# Editing a nanobody against an SH3b domain

The surface this nanobody covers on an SH3b domain-containing protein from Altererythrobacter has two parts. One is a loop bearing valine, proline and phenylalanine side chains. The other is a patch of strands displaying arginine, glutamine and tryptophan. All structures and binding effects here are computed, not measured.

Target sequence: MRMRWLLSILVITIGLGAFTPTSAQDSEVPYWASIASPEVRMRVGPSRDFPIEWVYKRRGLPIRVVRVQESWRLVEDPEGTRGWMASSLLSRERTALVIGEGLVALRDGASEQASLKWNVEPGVVGKLGACNSGWCEFDVEGRTGWVPEVRLWGTGAP

Starting nanobody: QVQLQESGGGLVEAGGSLRLSCLGSGLISRFFLVGWFRQAPGKEREFVASIDDDSSSINYADSVKGRFTISRDNAKNTVYLQMSSLKPEDTAVYYCAGYTDSGRLVWGQGTQVTVSS

Folding the sequences together gives this model.
């Protein structure tokens, strides 16, 4: 009985002149996000009553949010694993994970002809900037440059 | 408004079997996740099993793996919990709960399962 009323799912976003959605975040999936905490528990369902399946220790790891349930998010990680995480431990900050084989060059321009700045290993996470014509701005701990989009997970449409 | 109703509980001897049903008053397929939970007297409610809307993600508590099977029949608008090899520690009130795309959590009223030794 009281569970229906405790589901006041109406998450109100205040701050715009028209309050039309319960929350833009609550109604607009999928979207890109990243892990904002040094540790996040992934559960098999959207409450603490559900078992923990994974513990992630990857601040900044890009994830795709595919469902919203109150303060919980169904996310998909770079390996395709899905589970529920508490929304307070996630951020809308865009990041990307370097994928594929071998080192990738972080270049001073969006071209294979641009000068190499740094080499980056697969598995590295960085902040994702703008992507144009198959190249993305990428920032690894203050080291900025351009990386081929095909070497990144977390780009494009979510 | 969608509601859930459990049935199939009762008294059963250890080693026996019982099938619980969770019937939706509306389309059960509206729930992207349906779970079974149980609560014994003096204990906290615990997870038993869950099934998503297309049966591709099924999870069990360790204490019931291999003995319980969750399934759904959308034509009958029902989620089932088949319980086998029942033990006295399985004695509890069993609840089904459903999560809808609208963000609602719906609980059933519960059904008592008593396993006698």
């Amino acid at each position: 009985m009281r569970m229906r009323w405790l589901l006041s799912i109406l998450v109100i976003t205040i701050g715009l002149g028209a309050f039309t959605p319960t929350s833009a975040q609550d109604s607009e999936v999928p979207y890109w996000a990243s892990i904002a905490s040094p540790e996040v528990r992934m559960r098999v369902g959207p409450s603490r009553d559900f078992p923990i399946e994974w513990v992630y220790k990857r601040r900044g790891l890009p994830i795709r949010v595919v469902r919203v349930q109150e303060s919980w998010r169904l996310v998909e990680d770079p390996e395709g694993t899905r589970g529920w995480m508490a929304s307070s431990l996630l951020s809308r900050e865009r990041t990307a994970l370097v994928i594929g084989e071998g080192l990738v060059a972080l270049r001073d321009g969006a071209s294979e002809q641009a000068s190499l700045k740094w080499n980056v290993e697969p598995g590295v996470v960085g902040k994702l900037g703008a992507c144009n014509s198959g190249w993305c701005e990428f920032d690894v701990e203050g080291r900025t440059g351009w990386v081929p989009e095909v070497r990144l997970w977390g780009t494009g449409a979510p | 408004q969608v509601q859930l109703q459990e049935s199939g509980g009762g008294l059963v001897e250890a080693g026996g079997s019982l099938r619980l049903s969770c019937l939706g008053s509306g389309l059960i397929s509206r729930f992207f996740l349906v779970g079974w939970f149980r609560q014994a007297p003096g204990k906290e409610r615990e997870f038993v099993a869950s099934i998503d809307d297309d049966s591709s993600s099924i999870n069990y508590a360790d204490s019931v793996k291999g003995r319980f099977t969750i399934s759904r029949d959308n034509a009958k608008n029902t989620v089932y919990l088949q319980m086998s090899s029942l033990k006295p520690e399985d004695t509890a009130v069993y609840y089904c709960a459903g999560y809808t795309d609208s963000g609602r959590l719906v609980w059933g009223q519960g059904t008592q399962v008593t396993v006698s030794s």

Numbering runs sequentially along each chain, without an antibody scheme. Every edit is made to the binder, and the parent is the best design so far.

## Asp53Glu + Arg104Glu

What do two new glutamates do? In CDR2, Asp53 only grazes target Arg67, while Arg104 in CDR3 has no lasting contact.

The design scores above the start and becomes the parent. Glu53 forms a salt bridge with target Arg67, probably thanks to its longer reach. Glu104 makes no lasting contact, but the two edits cannot be credited separately.

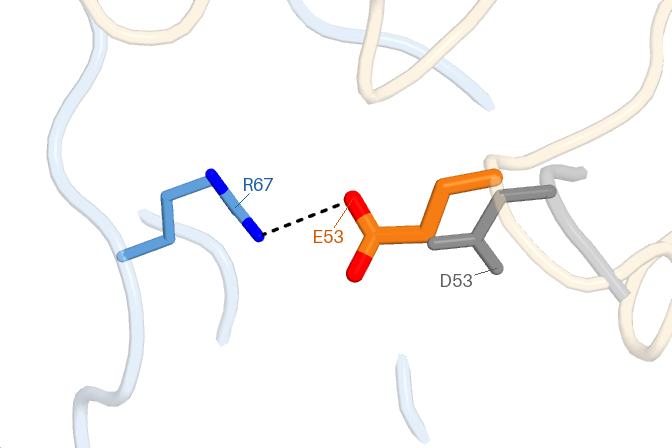
Asp53Glu beside target Arg67, with the old side chain gray, the new one orange and target residues blue. These views use one predicted model apiece and draw its polar contacts as dashes; only those that persist from model to model count as bonds in the text.

## Asn59Leu

Asn59 in CDR2 rests against target Val44. How does a hydrophobic side chain fare there?

It is predicted to bind far more weakly, and the parent stays. No reliable pose emerges, so contacts cannot explain why a seemingly natural partner for valine does poorly.

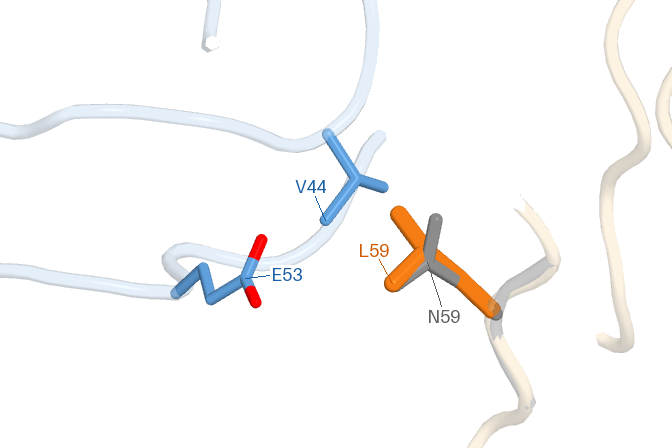
Asn59Leu laid onto the parent's pose, with target Val44 and Glu53.

## Phe32Tyr

Phe32 in CDR1 lies against target Pro46, Arg67, Gln69 and Trp84. What difference does one hydroxyl make?

It brings a predicted gain and is carried forward. Tyr32 still packs against target Arg67 and Trp84 and now hydrogen-bonds to Gln69. The likely benefit is a polar link added without giving up the ring.

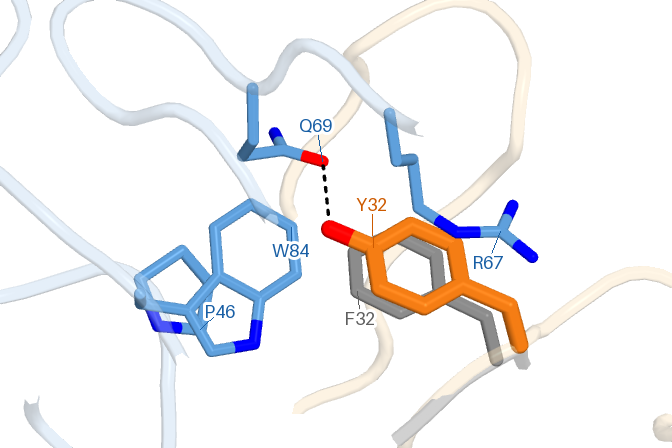
Phe32Tyr among target Pro46, Arg67, Gln69 and Trp84.

## Gly103Asn + Leu105Glu

In CDR3, the Gly103 backbone hydrogen-bonds to target Gln69, which Leu105 merely brushes. What happens with polar side chains at both?

The pair is expected to enhance affinity and joins the parent. Asn103 packs against target Glu70 and hydrogen-bonds to its side chain and backbone. The binder's Glu104 now supplies the backbone bond to target Gln69, while Glu105 stays peripheral. The added bonds plausibly help, though neither edit is tested alone.

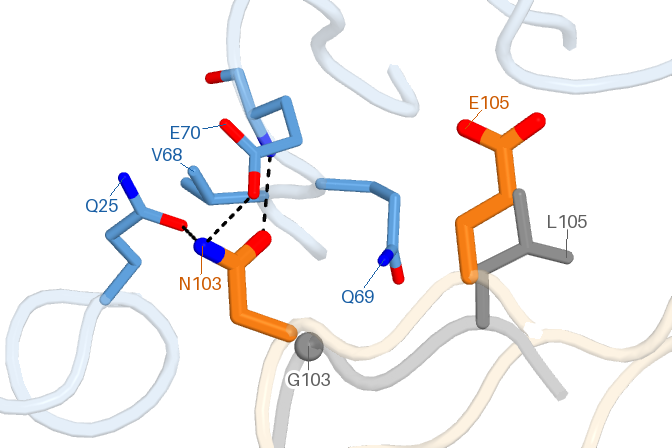
Gly103Asn + Leu105Glu with target Gln25, Val68, Gln69 and Glu70.

## Glu104Asp

Glu104 bonds to target Gln69 through its backbone. Does side-chain length matter here?

The design scores about level with the parent, which stays. Asp104 keeps the bond, as one might expect of a backbone contact. The binder's Asn103 adds hydrogen bonds to target Gln69, with no evident benefit.

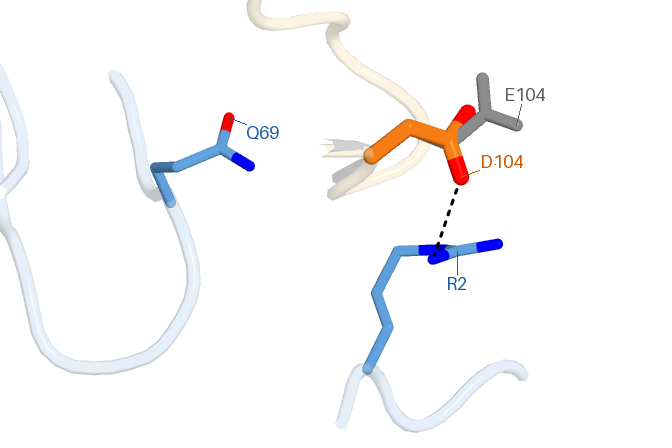
Glu104Asp with target Arg2 and Gln69.

## Tyr32Ala

Tyr32 lies against target Arg67, Gln69 and Trp84, hydrogen-bonding to Gln69. What if only a methyl group remains?

The result is a large predicted loss, and the edit is dropped. The model yields no dependable pose. Alanine presumably can neither fill the ring's space nor replace its bond.

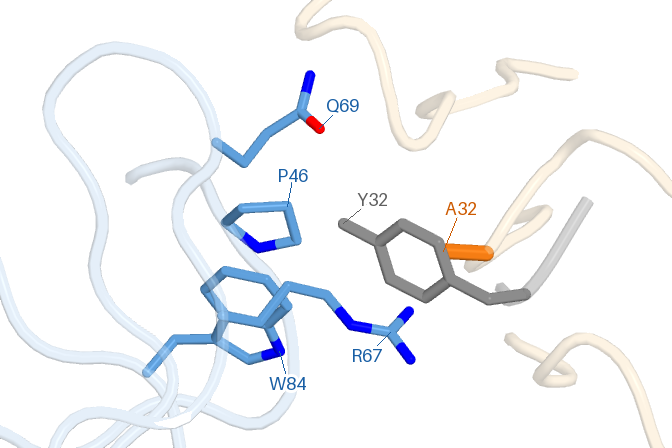
Tyr32Ala with target Pro46, Arg67, Gln69 and Trp84.

## Leu33Glu + Tyr99Arg

Leu33 in CDR1 and Tyr99 in CDR3 both contact target Pro46 and Phe50, and Tyr99 also reaches Gln69. How do charges behave here?

This design scores far below the parent and is set aside without a convincing pose. Burying charges against a nonpolar loop is probably costly, though either edit could be responsible.

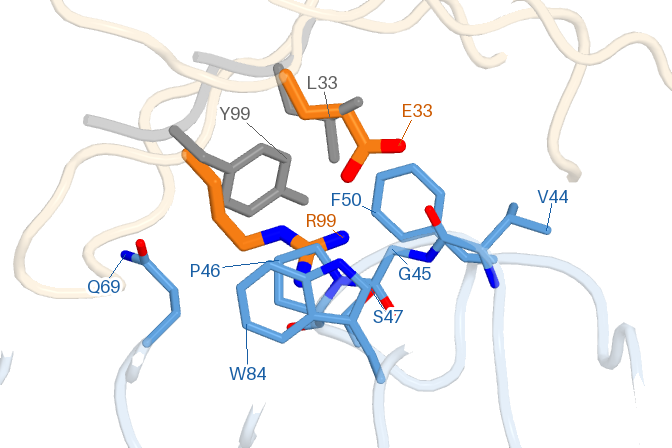
Leu33Glu + Tyr99Arg laid onto the parent's pose, near target Pro46, Phe50 and Gln69.

## Asp101Pro

Asp101 in CDR3 forms a salt bridge with target Arg67. What comes of trading charge for rigidity?

The trade is expected to reduce affinity and is not kept. Pro101 hardly reaches target Arg67. The binder's Asn103 gains contacts with target Gln69 but loses a hydrogen bond to Glu70, suggesting a shifted loop on top of the missing salt bridge.

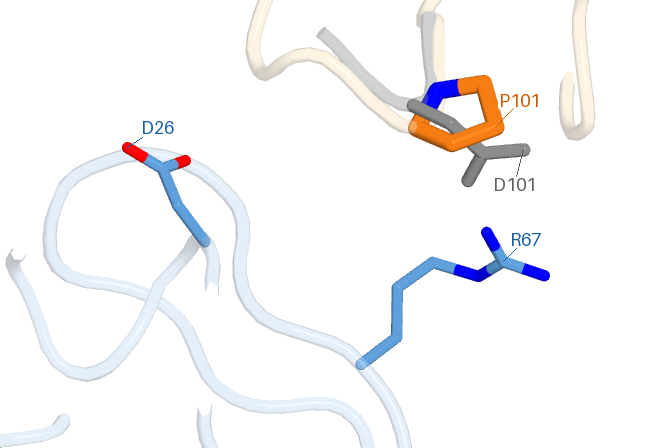
Asp101Pro with target Asp26 and Arg67.

## Tyr99Arg + Thr100Asn

Tyr99 sits against target Pro46, Phe50 and Gln69, while Thr100 skims Gln69. What does a more polar pair do?

Predicted binding is much weaker, with no trustworthy pose, so the parent stands. Both designs carrying Arg99 fall steeply, which points toward the lost ring, although each includes another edit.

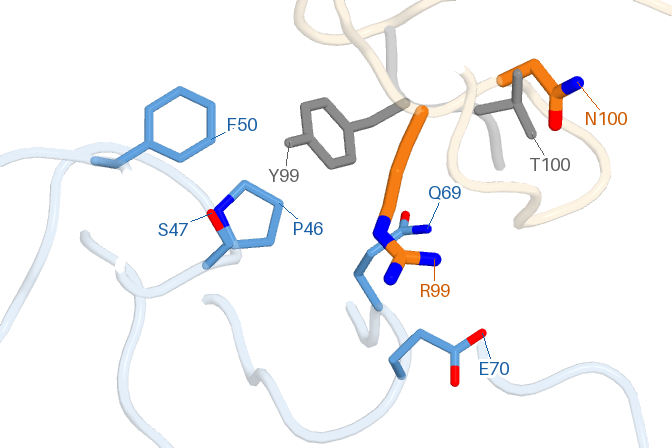
Tyr99Arg + Thr100Asn laid onto the parent's pose, near target Pro46, Phe50, Gln69 and Glu70.

## Asn59Leu + Tyr99Phe

Asn59 touches target Val44, and Tyr99 touches Pro46, Phe50 and Gln69. What follows when both lose their polar groups?

The design scores below the parent and is dropped. Both new residues keep those contacts, though the binder's Leu33 loses target Pro46. Leu59 can evidently fit in this background, and its earlier result means the decline cannot be pinned on Phe99.

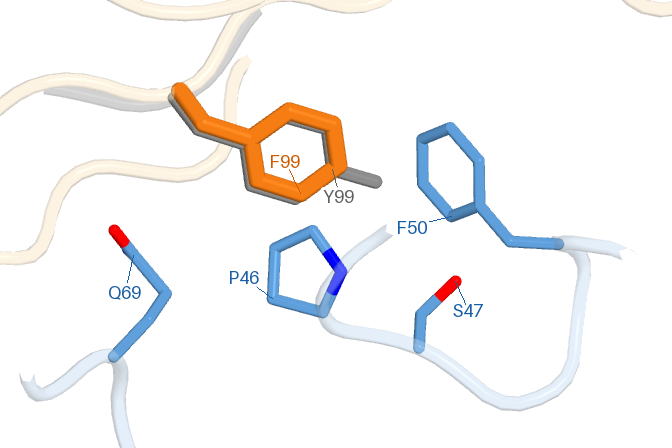
Tyr99Phe with target Pro46, Ser47, Phe50 and Gln69.

## Leu33Tyr + Tyr99Gly

Leu33 and Tyr99 share target Pro46 and Phe50. What if the ring moves from position 99 to 33?

The move is expected to reduce affinity sharply and is not adopted. No reliable pose is found. Glycine may leave a hole and loosen CDR3, or Tyr33 may crowd the target loop.

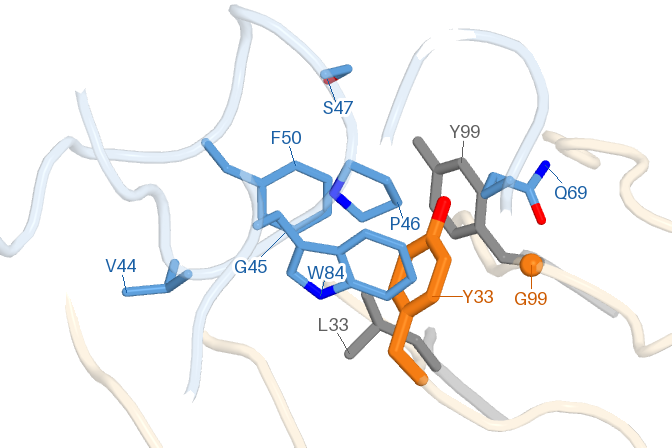
Leu33Tyr + Tyr99Gly near target Pro46, Phe50, Gln69 and Trp84.

## Asp101Glu + Glu104Arg

Asp101 pairs with target Arg67, and the Glu104 backbone bonds to target Gln69. What happens when one acid lengthens and the other turns basic?

The design is predicted to bind more weakly, leaving the parent in place. Both links fade to glancing contacts, and the binder's Asn103 loses a bond to target Glu70 while settling against Gln69. Glu101 keeps its charge yet loses the bridge, so geometry seems to matter, though Arg104 may contribute.

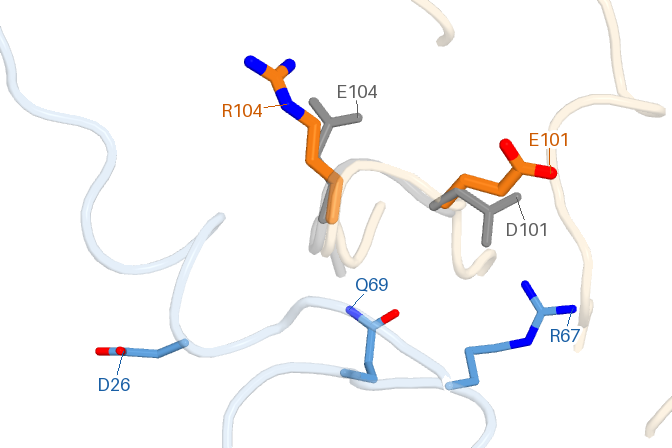
Asp101Glu + Glu104Arg with target Asp26, Arg67 and Gln69.

## Tyr32Val + Asn59Gly

Tyr32 spans target Arg67, Gln69 and Trp84, and Asn59 meets Val44. How does the interface respond when both shrink?

A large predicted loss follows, and neither edit is kept. There is no dependable pose. Losing the ring could suffice, as Tyr32Ala suggests, so the role of Gly59 is unclear.

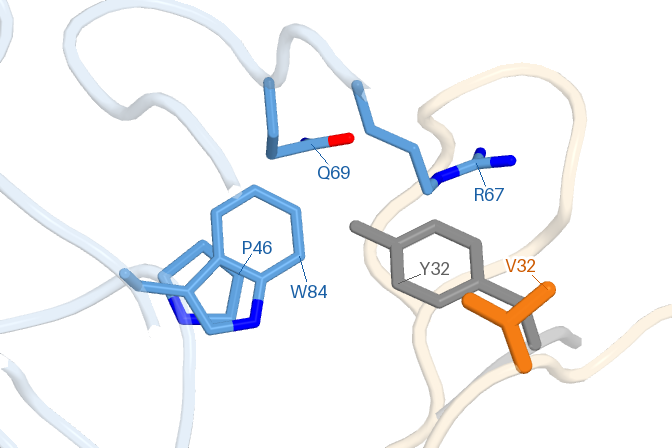
Tyr32Val with target Pro46, Arg67, Gln69 and Trp84.

## Tyr32Ser + Asn59Ser

What about serines, which keep some polarity where Tyr32 bonds to target Gln69 and Asn59 touches Val44?

The design scores far below the parent and is discarded. Ser32 hydrogen-bonds to target Arg67, and Ser59 still touches Val44. Elsewhere, the binder's Leu33 loses target Pro46, and its Asn103 trades bonds to Glu70 for contacts with Gln69. A hydroxyl apparently cannot stand in for the ring's packing.

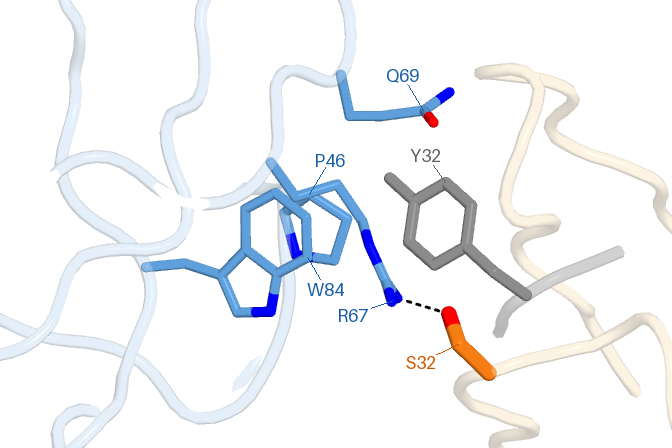
Tyr32Ser with target Pro46, Arg67, Gln69 and Trp84.

## Tyr32Arg + Thr100Ile

Tyr32 covers target Arg67, Gln69 and Trp84, while Thr100 just grazes Gln69. How do a long cation and a branched hydrocarbon compare?

They are predicted to bind far more weakly, and the parent remains. No convincing pose appears. Arg32 gives up the ring and may also repel target Arg67, though Ile100 could share the blame.

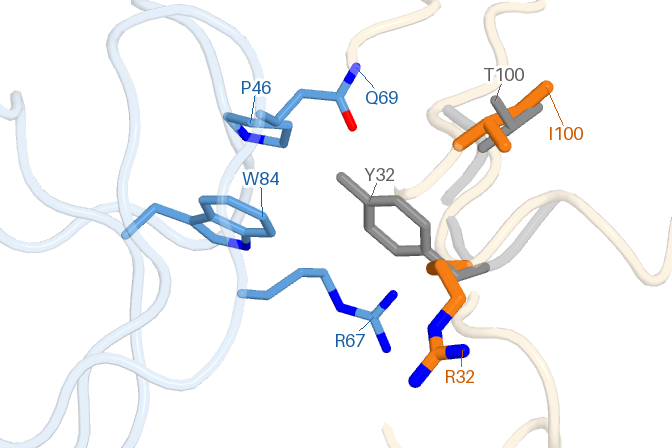
Tyr32Arg + Thr100Ile laid onto the parent's pose, with target Pro46, Arg67, Gln69 and Trp84.

## Thr100Ile + Asp101Asn

Thr100 brushes target Gln69, and Asp101 pairs with Arg67. What if the first turns hydrophobic and the second neutral?

The pair gives a predicted loss and is not kept. Ile100 makes no lasting contact, and Asn101 swaps the salt bridge for a backbone bond to target Gln69. The binder's Ser102 picks up target Val68 and the Glu70 backbone, while its Asn103 loses Glu70 entirely. The rearranged loop seems not to repay what it gives up.

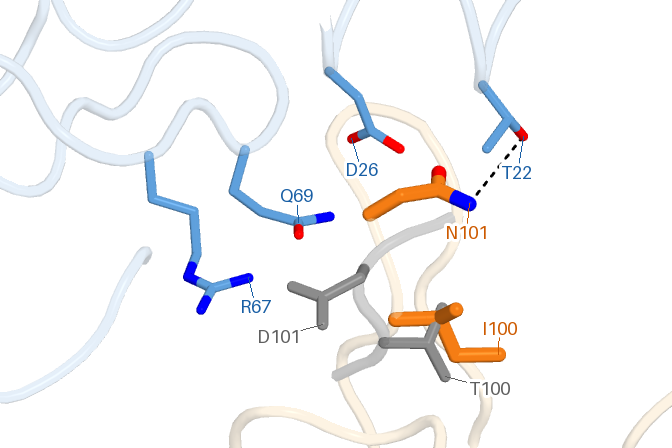
Thr100Ile + Asp101Asn with target Thr22, Asp26, Arg67 and Gln69.

## What this target wants

The best design carries Phe32Tyr + Asp53Glu + Gly103Asn + Arg104Glu + Leu105Glu. It scores far above the start, with moderate confidence in its modelled interface.

Final nanobody: QVQLQESGGGLVEAGGSLRLSCLGSGLISRFYLVGWFRQAPGKEREFVASIDEDSSSINYADSVKGRFTISRDNAKNTVYLQMSSLKPEDTAVYYCAGYTDSNEEVWGQGTQVTVSS

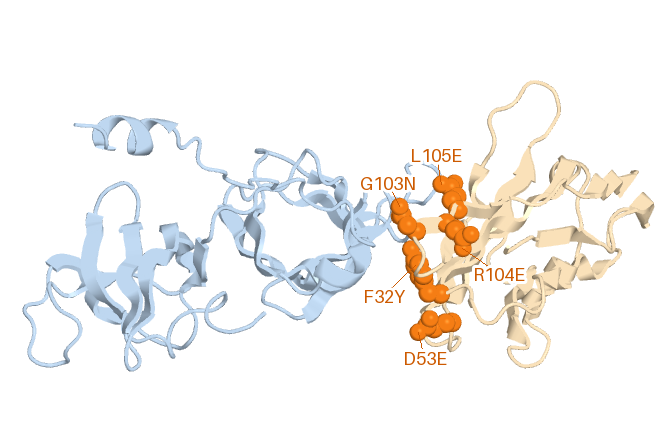
The whole final complex, with the target pale blue, the binder pale orange and side chains that differ from the start as orange spheres.

On the target's strands, the predictions favor an aromatic ring at binder position 32, preferably tyrosine, covering Arg67 and Trp84 and bonding to Gln69. They also favor Asp101 opposite target Arg67 and Asn103 against target Glu70. Position 104 works through its backbone and accepts either acid. The binder's Glu53 and Glu105 arrive in paired edits and are not among the final model's main contacts, so their value is uncertain.

On the target's loop, the predictions favor keeping the binder's Leu33 and Tyr99 against Pro46 and Phe50, and its Asn59 beside Val44. The unedited framework adds Phe37 and Phe47 around target Phe50, and Arg45 in a salt bridge with target Asp49.

The changes to avoid are small or positive side chains at binder position 32, loss of the ring at 99, leucine at 59, and anything that breaks the salt bridge from 101. Charge at 33 is also suspect, though it is tried only alongside another edit.